Side-chain preferences of a minibinder against a YdhG-like protein

The target is a YdhG-like domain-containing protein from Flavobacteriaceae: MKPNPELKKFIKPYDEDIQKLTLELRNFIIDLVPQTNELIWDNYNAVAMAYSKSKKLKDAFCHIAVYTQHVNFGFNRGAELTSGNLKLNGKGKLIRHISIKKMKSFPKDEIKTLIWEAVGISEHLNRNLKDKNKKPKSIVMSVSEKKIRPNGNQNLKGL

The starting binder has 64 residues: MKEMTEESKKEMKKDVNIAANFLREKKAKGGKLTENQIDQAIWITIPFLWLDEVKELAKKVLKE

Modelled complex:
Amino acid sequence: MKPNPELKKFIKPYDEDIQKLTLELRNFIIDLVPQTNELIWDNYNAVAMAYSKSKKLKDAFCHIAVYTQHVNFGFNRGAELTSGNLKLNGKGKLIRHISIKKMKSFPKDEIKTLIWEAVGISEHLNRNLKDKNKKPKSIVMSVSEKKIRPNGNQNLKGL
Amino acid sequence: MKEMTEESKKEMKKDVNIAANFLREKKAKGGKLTENQIDQAIWITIPFLWLDEVKELAKKVLKE
């Protein structure tokens, strides 16, 4: 699945290293789970991408949230993951994540195992996802008219 | 059971208030809330709330 041109447009205001990191992380997910859709929100607080075998956020197994100085790689039901030894961050009941500034520090092998577990959980909760998605799509779900939080206006660093 | 710090509770309350105000604004324009508007609210409250908690927030907003 090739990058949606709108995704590149949405991340353009971010620093070049954040743009590159975002695309590298999405490519990692799609290469690992080629049947996934990519659901994109240009939201008021972040550019967000959910990865789901359906077109619904509720079925997402992982996500990327793009901030001014880092990218969060998240598991929507991360508290239920048990594989491996990677410590995940999270203050919520289910959501867990890691914060990434560079692809070099991204723990690929540990994350790969967690993604496979997360996909399994999503398919257990919704058995219709076990049918292969034959035409995976990258879909813009919304574009926020209003951005309430400061976002590093015009690629300002240090926010 | 992991307990939240007082600072984390304040961050959650702030993000939940922002999401509630977003939902109120959308309700005022359309009279109901779409699934995509609920999804946008989810992204406002991450990493604190997920689907069911945000749906409950939306129900509260609709009753106002």

The site spans target strands bearing Trp41, His63 and His97, a helix bearing Leu57, and loops that include Asn43 to Asn45, Lys91 to Ile95 and Ser142. The binder's second helix lies against it, centred on Trp43. All structures and binding outcomes here come from computation, with none measured. Below, residues belong to the binder unless marked as the target's.

1. What does p.Ser8Glu/p.Asp15Leu/p.Asp39Ala/p.Ile42Met do to the starting design? Ser8 and Asp15, in helix 1, have no lasting partners, while in helix 2 Asp39 rests against target Trp41 and Leu57, and Ile42 against that same leucine. The mutant ranks better and becomes the current lead. Glu8 forms a salt bridge with target Lys91, Leu15 grazes target Asn45, and Ala39 and Met42 keep target Trp41 and Leu57, respectively. Removing a carboxylate from hydrophobic surroundings may help, though no substitution is tested alone.

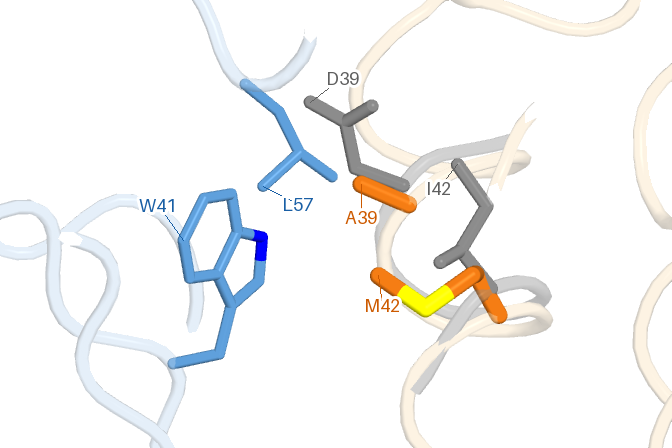
Substitutions p.Asp39Ala/p.Ile42Met beside target Trp41 and Leu57, with old side chains gray, new ones orange and target residues blue. Dashes in these pictures mark polar contacts in a single prediction; the text follows the consensus of the predictions, so the two can differ.

2. How does p.Glu8His/p.Leu15Lys compare, replacing the bridge to target Lys91 and the light touch on target Asn45? It comes out about level in the prediction, and the current lead stays. Neither new side chain holds a contact, which suggests that the salt bridge is dispensable.

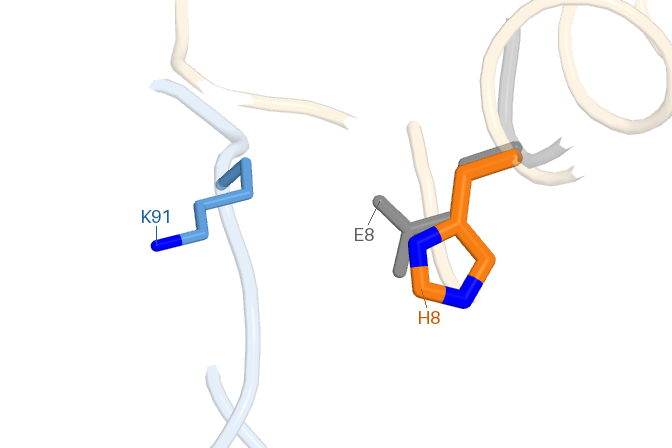
Substitution p.Glu8His beside target Lys91.

3. What follows from p.Trp50Tyr/p.Leu51Ile? Loop residue Trp50 lies against target Leu94 and Ile95, and Leu51, in helix 3, against target Leu57 and Lys58. The pair is computed to be favorable and is carried forward. Tyr50 keeps both partners and adds target Lys93, Ile51 only brushes target Leu57, and Ile46 settles against target His63. A smaller ring may fit this loop more easily, but either substitution could be responsible.

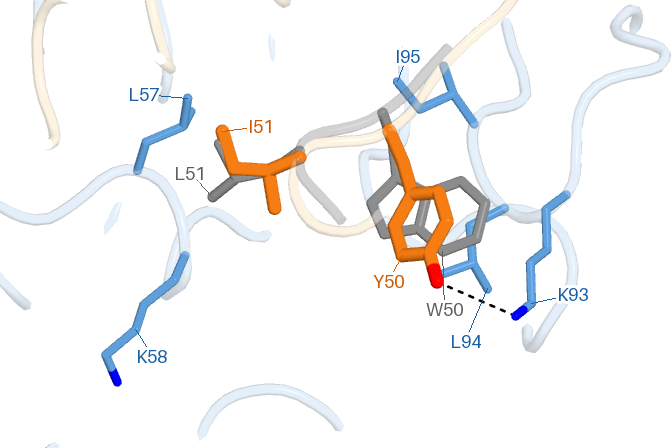
Substitutions p.Trp50Tyr/p.Leu51Ile with target Leu57, Lys58, Lys93, Leu94 and Ile95.

4. Where would you place p.Gln40Glu/p.Phe48Leu? Gln40, in helix 2, makes a backbone hydrogen bond to target Asn43 and leans on target Ser142, while loop residue Phe48 skims target Gly92 and Lys93. This mutant ranks far worse. Those contacts all survive, and Glu40 even adds a hydrogen bond to target Ser142, so they do not explain the drop. Partly burying a new charge is one possible cost.

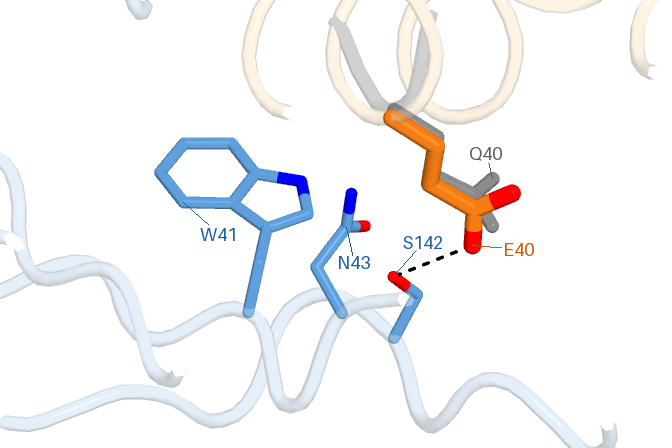
Substitution p.Gln40Glu with target Trp41, Asn43 and Ser142.

5. What happens in the loops with p.Thr5Trp/p.Pro47His? Thr5 just reaches target Lys91, and Pro47 sits against target His97. By the model, the mutant is far less likely to bind, and it cannot be placed reliably on the target. Proline's rigid ring may shape the loop after helix 2, although the bulky tryptophan could also be at fault.

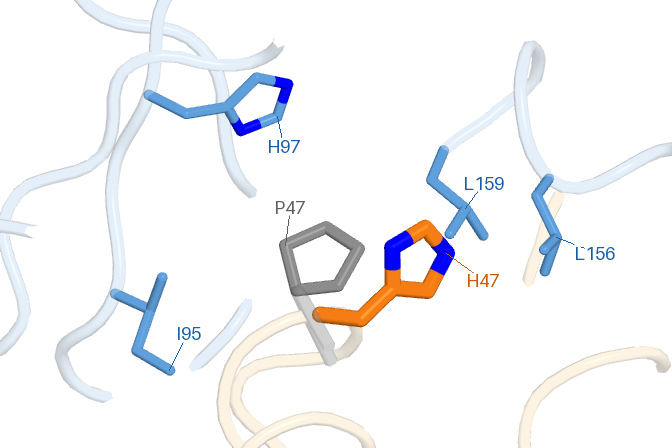
Substitution p.Pro47His overlaid on the current lead's pose, near target Ile95 and His97.

6. How does p.Tyr50Gly fare, removing a ring that lies against target Lys93, Leu94 and Ile95? It comes out ahead in the prediction and becomes the current lead. Gly50 scarcely reaches target Ile95, and Ile46 eases away from target His63 and Ile95, but Ile51 now rests on target Leu57. Glycine perhaps allows a turn that seats helix 3 better, outweighing the lost packing.

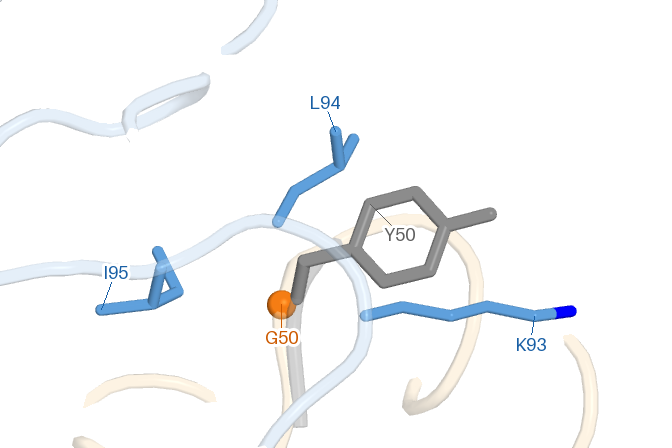
Substitution p.Tyr50Gly with target Lys93, Leu94 and Ile95.

7. What would you expect of p.Gln40Tyr/p.Glu53Asp? Gln40 meets target Asn43 and Ser142, and Glu53, in helix 3, lies along target Lys93. The pair is computed to be strongly unfavorable. Tyr40 hydrogen-bonds to target Ser144, and Asp53 to the backbone of target Lys93, but the binder shifts, and Glu3 and Glu8 release target Lys91. The new bonds may come at the expense of overall fit.

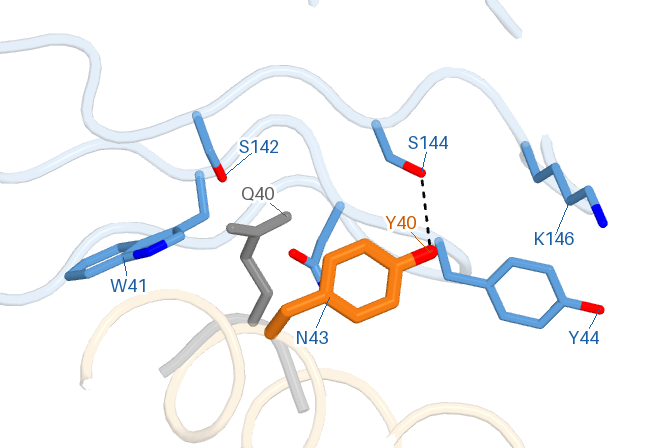
Substitution p.Gln40Tyr with target Asn43, Ser142 and Ser144.

8. And what of p.Gln40Tyr alone, at the same contact with target Asn43 and Ser142? It ranks far worse, so tyrosine suffices for a large loss. It again reaches target Ser144 as the binder moves, breaking Glu35's salt bridge to target Lys56 and Ile51's packing against target Leu57. The ring probably cannot be accommodated in glutamine's place.

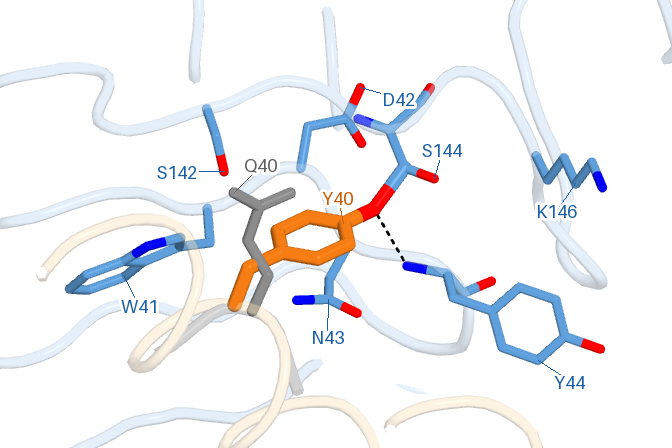
Substitution p.Gln40Tyr among target Trp41, Asn43, Ser142 and Ser144.

9. Which way does p.Met4Leu/p.Glu8Asp go? Both original residues lie against target Lys91, Met4 from the opening loop and Glu8 with its salt bridge. The mutant comes out behind in the prediction. Leu4 keeps its contact, but the shorter Asp8 loses hold, and Glu3's backbone bond to that lysine disappears. Since mutant 2 tolerates similar losses, they do not fully explain this result.

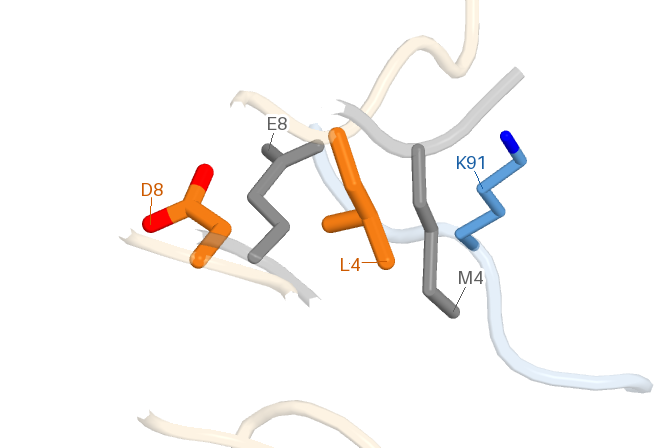
Substitutions p.Met4Leu/p.Glu8Asp beside target Lys91.

10. What comes of shortening two loop residues with p.Glu3Asp/p.Ile46Val? Glu3 bonds through its backbone to target Lys91, and Ile46 lightly touches target His63, Ala65 and Tyr67. The ranking is essentially unchanged, so the current lead stays. Asp3 keeps the bond and Val46 gains a backbone bond to target Tyr67, while packing on target Met141 and Leu57 loosens elsewhere. Gains and losses may cancel.

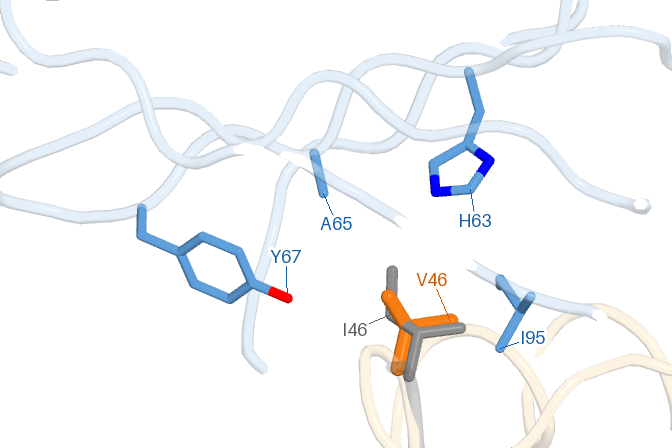
Substitution p.Ile46Val with target His63, Ala65, Tyr67 and Ile95.

11. How about p.Glu25Ala/p.Leu49Gly? Glu25, in helix 1, has no regular partner on the target, and loop residue Leu49 only grazes target Ile95. The mutant is less likely to bind, by the model. Gly49 skims target Gly92 and Ile95, and Ile46 regains packing, but Glu3 and Glu8 lose target Lys91. Added flexibility here might disturb the binder's seating, though Ala25 could also contribute.

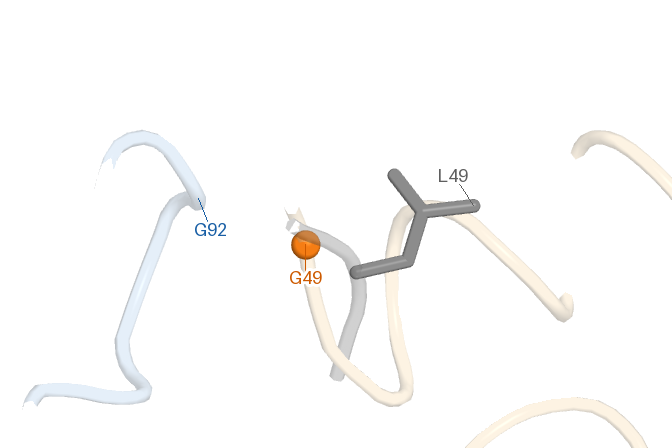
Substitution p.Leu49Gly beside target Gly92.

12. Where does p.Leu15Ser/p.Lys29Arg/p.Glu35Lys/p.Glu53Ala land? Leu15 brushes target Asn45, Lys29 in helix 1 holds no contact, Glu35 pairs with target Lys56, and Glu53 touches target Lys93. It comes out far behind in the prediction. The binder shifts, and positions 35 and 53 lose their partners, while contacts at 15 and 29 change little. Removing acids beside target lysines, with one charge reversed, is a plausible cause.

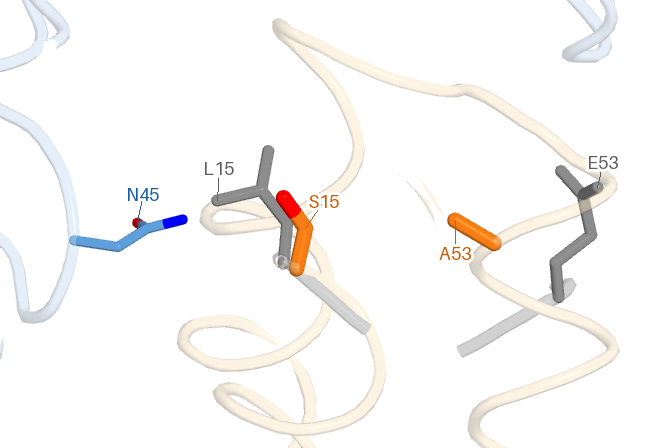
Substitutions p.Leu15Ser/p.Glu53Ala with target Asn45, the earlier binder overlaid on the new pose.

13. What is the effect of p.Thr5Ile/p.Glu35Phe/p.Gln40Arg/p.Phe48Tyr? Thr5 and Phe48 skim target Lys91 and Gly92, respectively, Glu35 bridges to target Lys56, and Gln40 meets target Asn43 and Ser142. The combination is computed to be unfavorable. Arg40 preserves glutamine's contacts and Tyr48 remains peripheral, but Ile5 and Phe35 find no stable partners. The lost salt bridge may matter, though its share cannot be separated.

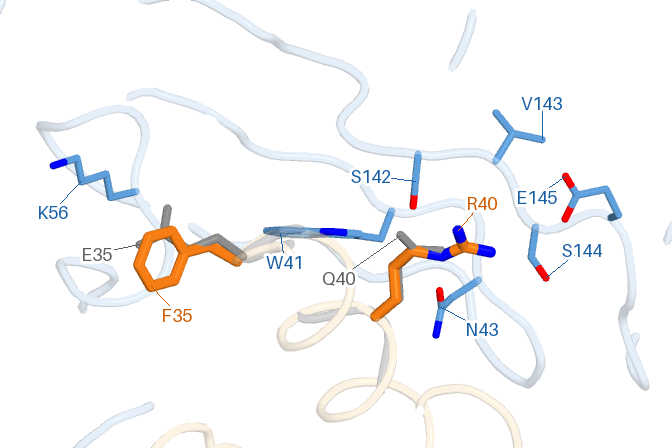
Substitutions p.Glu35Phe/p.Gln40Arg with target Asn43, Lys56 and Ser142.

14. How would you rank p.Lys2Asp/p.Pro47His? Lys2, in the opening loop, just touches target Lys91, and Pro47 rests on target His97. The mutant ranks far worse, with no dependable bound arrangement. Sharing His47 with mutant 5, it strengthens the case that proline matters, although neither mutant isolates that substitution.

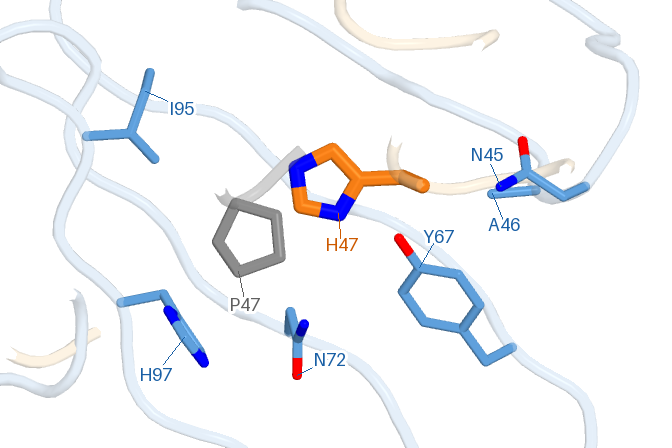
Substitution p.Pro47His overlaid on the current lead's pose, near target Tyr67, Ile95 and His97.

15. What does p.Gln40His do where glutamine meets target Asn43 and Ser142? By the model, it makes binding far less likely. His40 hydrogen-bonds to both and lies against target Asn43 and Ser144, so the contacts offer no clear explanation. The position may need glutamine's particular reach and flexible, neutral amide.

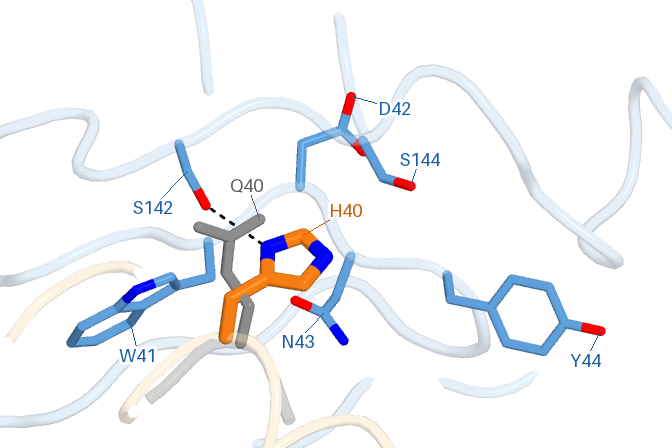
Substitution p.Gln40His with target Asn43, Ser142 and Ser144.

16. What about p.Trp43His/p.Ile44Val in helix 2? Trp43 nestles among target Trp41, Asn43, Ala48, Ala50, Leu57 and His63, while Ile44 touches target Tyr44 and makes a backbone bond to target Asn45. The pair is computed to be highly unfavorable, and the binder's placement becomes uncertain. A smaller, more polar histidine probably cannot fill the indole's space, and valine may add to the loss.

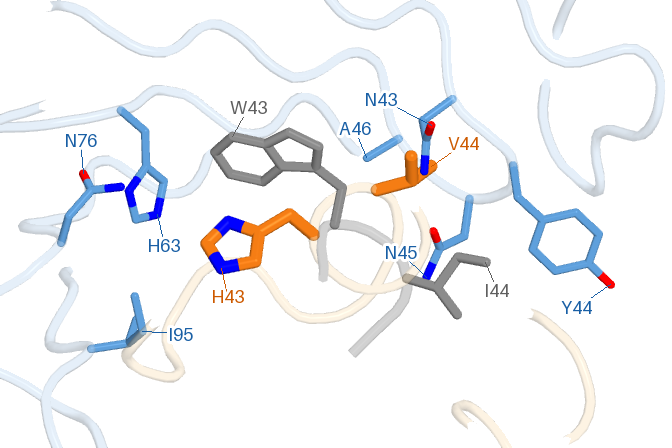
Substitutions p.Trp43His/p.Ile44Val overlaid on the current lead's pose, near target Asn43, Tyr44, Asn45 and His63.

17. How does p.Lys2Trp/p.Gln40Asn/p.Pro47Gln/p.Ile51Trp compare? Lys2 grazes target Lys91, Gln40 meets target Asn43 and Ser142, Pro47 touches target His97, and Ile51 lies on target Leu57. The mutant comes out far behind in the prediction, leaving no trustworthy complex to inspect. Earlier mutants cast suspicion on positions 40 and 47, but either tryptophan could also interfere.

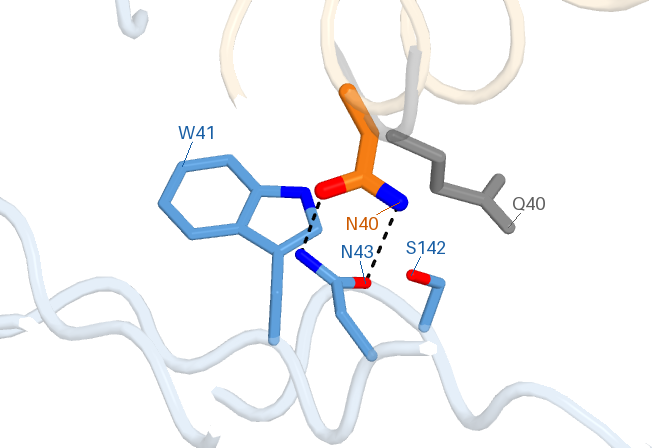
Substitution p.Gln40Asn with target Trp41, Asn43 and Ser142.

The best design overall is mutant 6, which ranks far better than the start and has a confidently predicted interface. It carries p.Ser8Glu/p.Asp15Leu/p.Asp39Ala/p.Ile42Met/p.Trp50Gly/p.Leu51Ile, giving this sequence: MKEMTEEEKKEMKKLVNIAANFLREKKAKGGKLTENQIAQAMWITIPFLGIDEVKELAKKVLKE

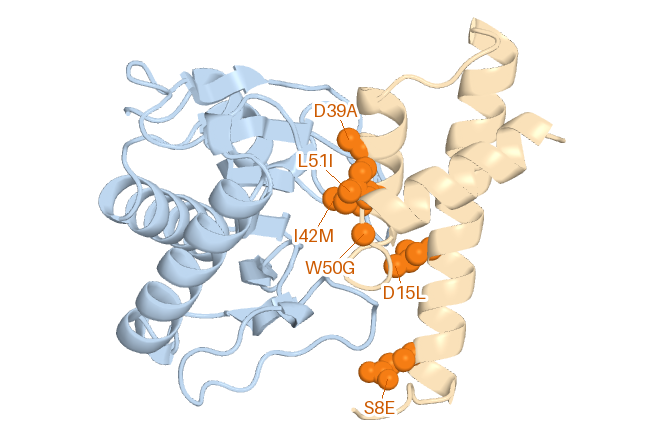
The whole final complex, with the target pale blue, the binder pale orange and side chains that differ from the start as orange spheres.

What, then, does this target want from a binder? The predictions favor a hydrophobic centre built around Trp43, with Ala39 on target Trp41, Met42 and Ile51 on target Leu57, and Ile18 and Ile44 on target Tyr44. Beside it they favor neutral amides: Asn36 bonds to target Trp41 and Met141, and every mutant replacing Gln40 ranks lower. The following loop does best with proline at 47 and glycine at 50. Around the edge, Glu35, Glu53 and Glu8 face target lysines, though Glu8 appears replaceable.

The predictions argue most directly against rings at position 40, even when they add hydrogen bonds. With less certainty, because the substitutions come in groups, they also discourage shrinking Trp43, replacing Pro47, putting glycine at 49 and removing the negative charge at 35.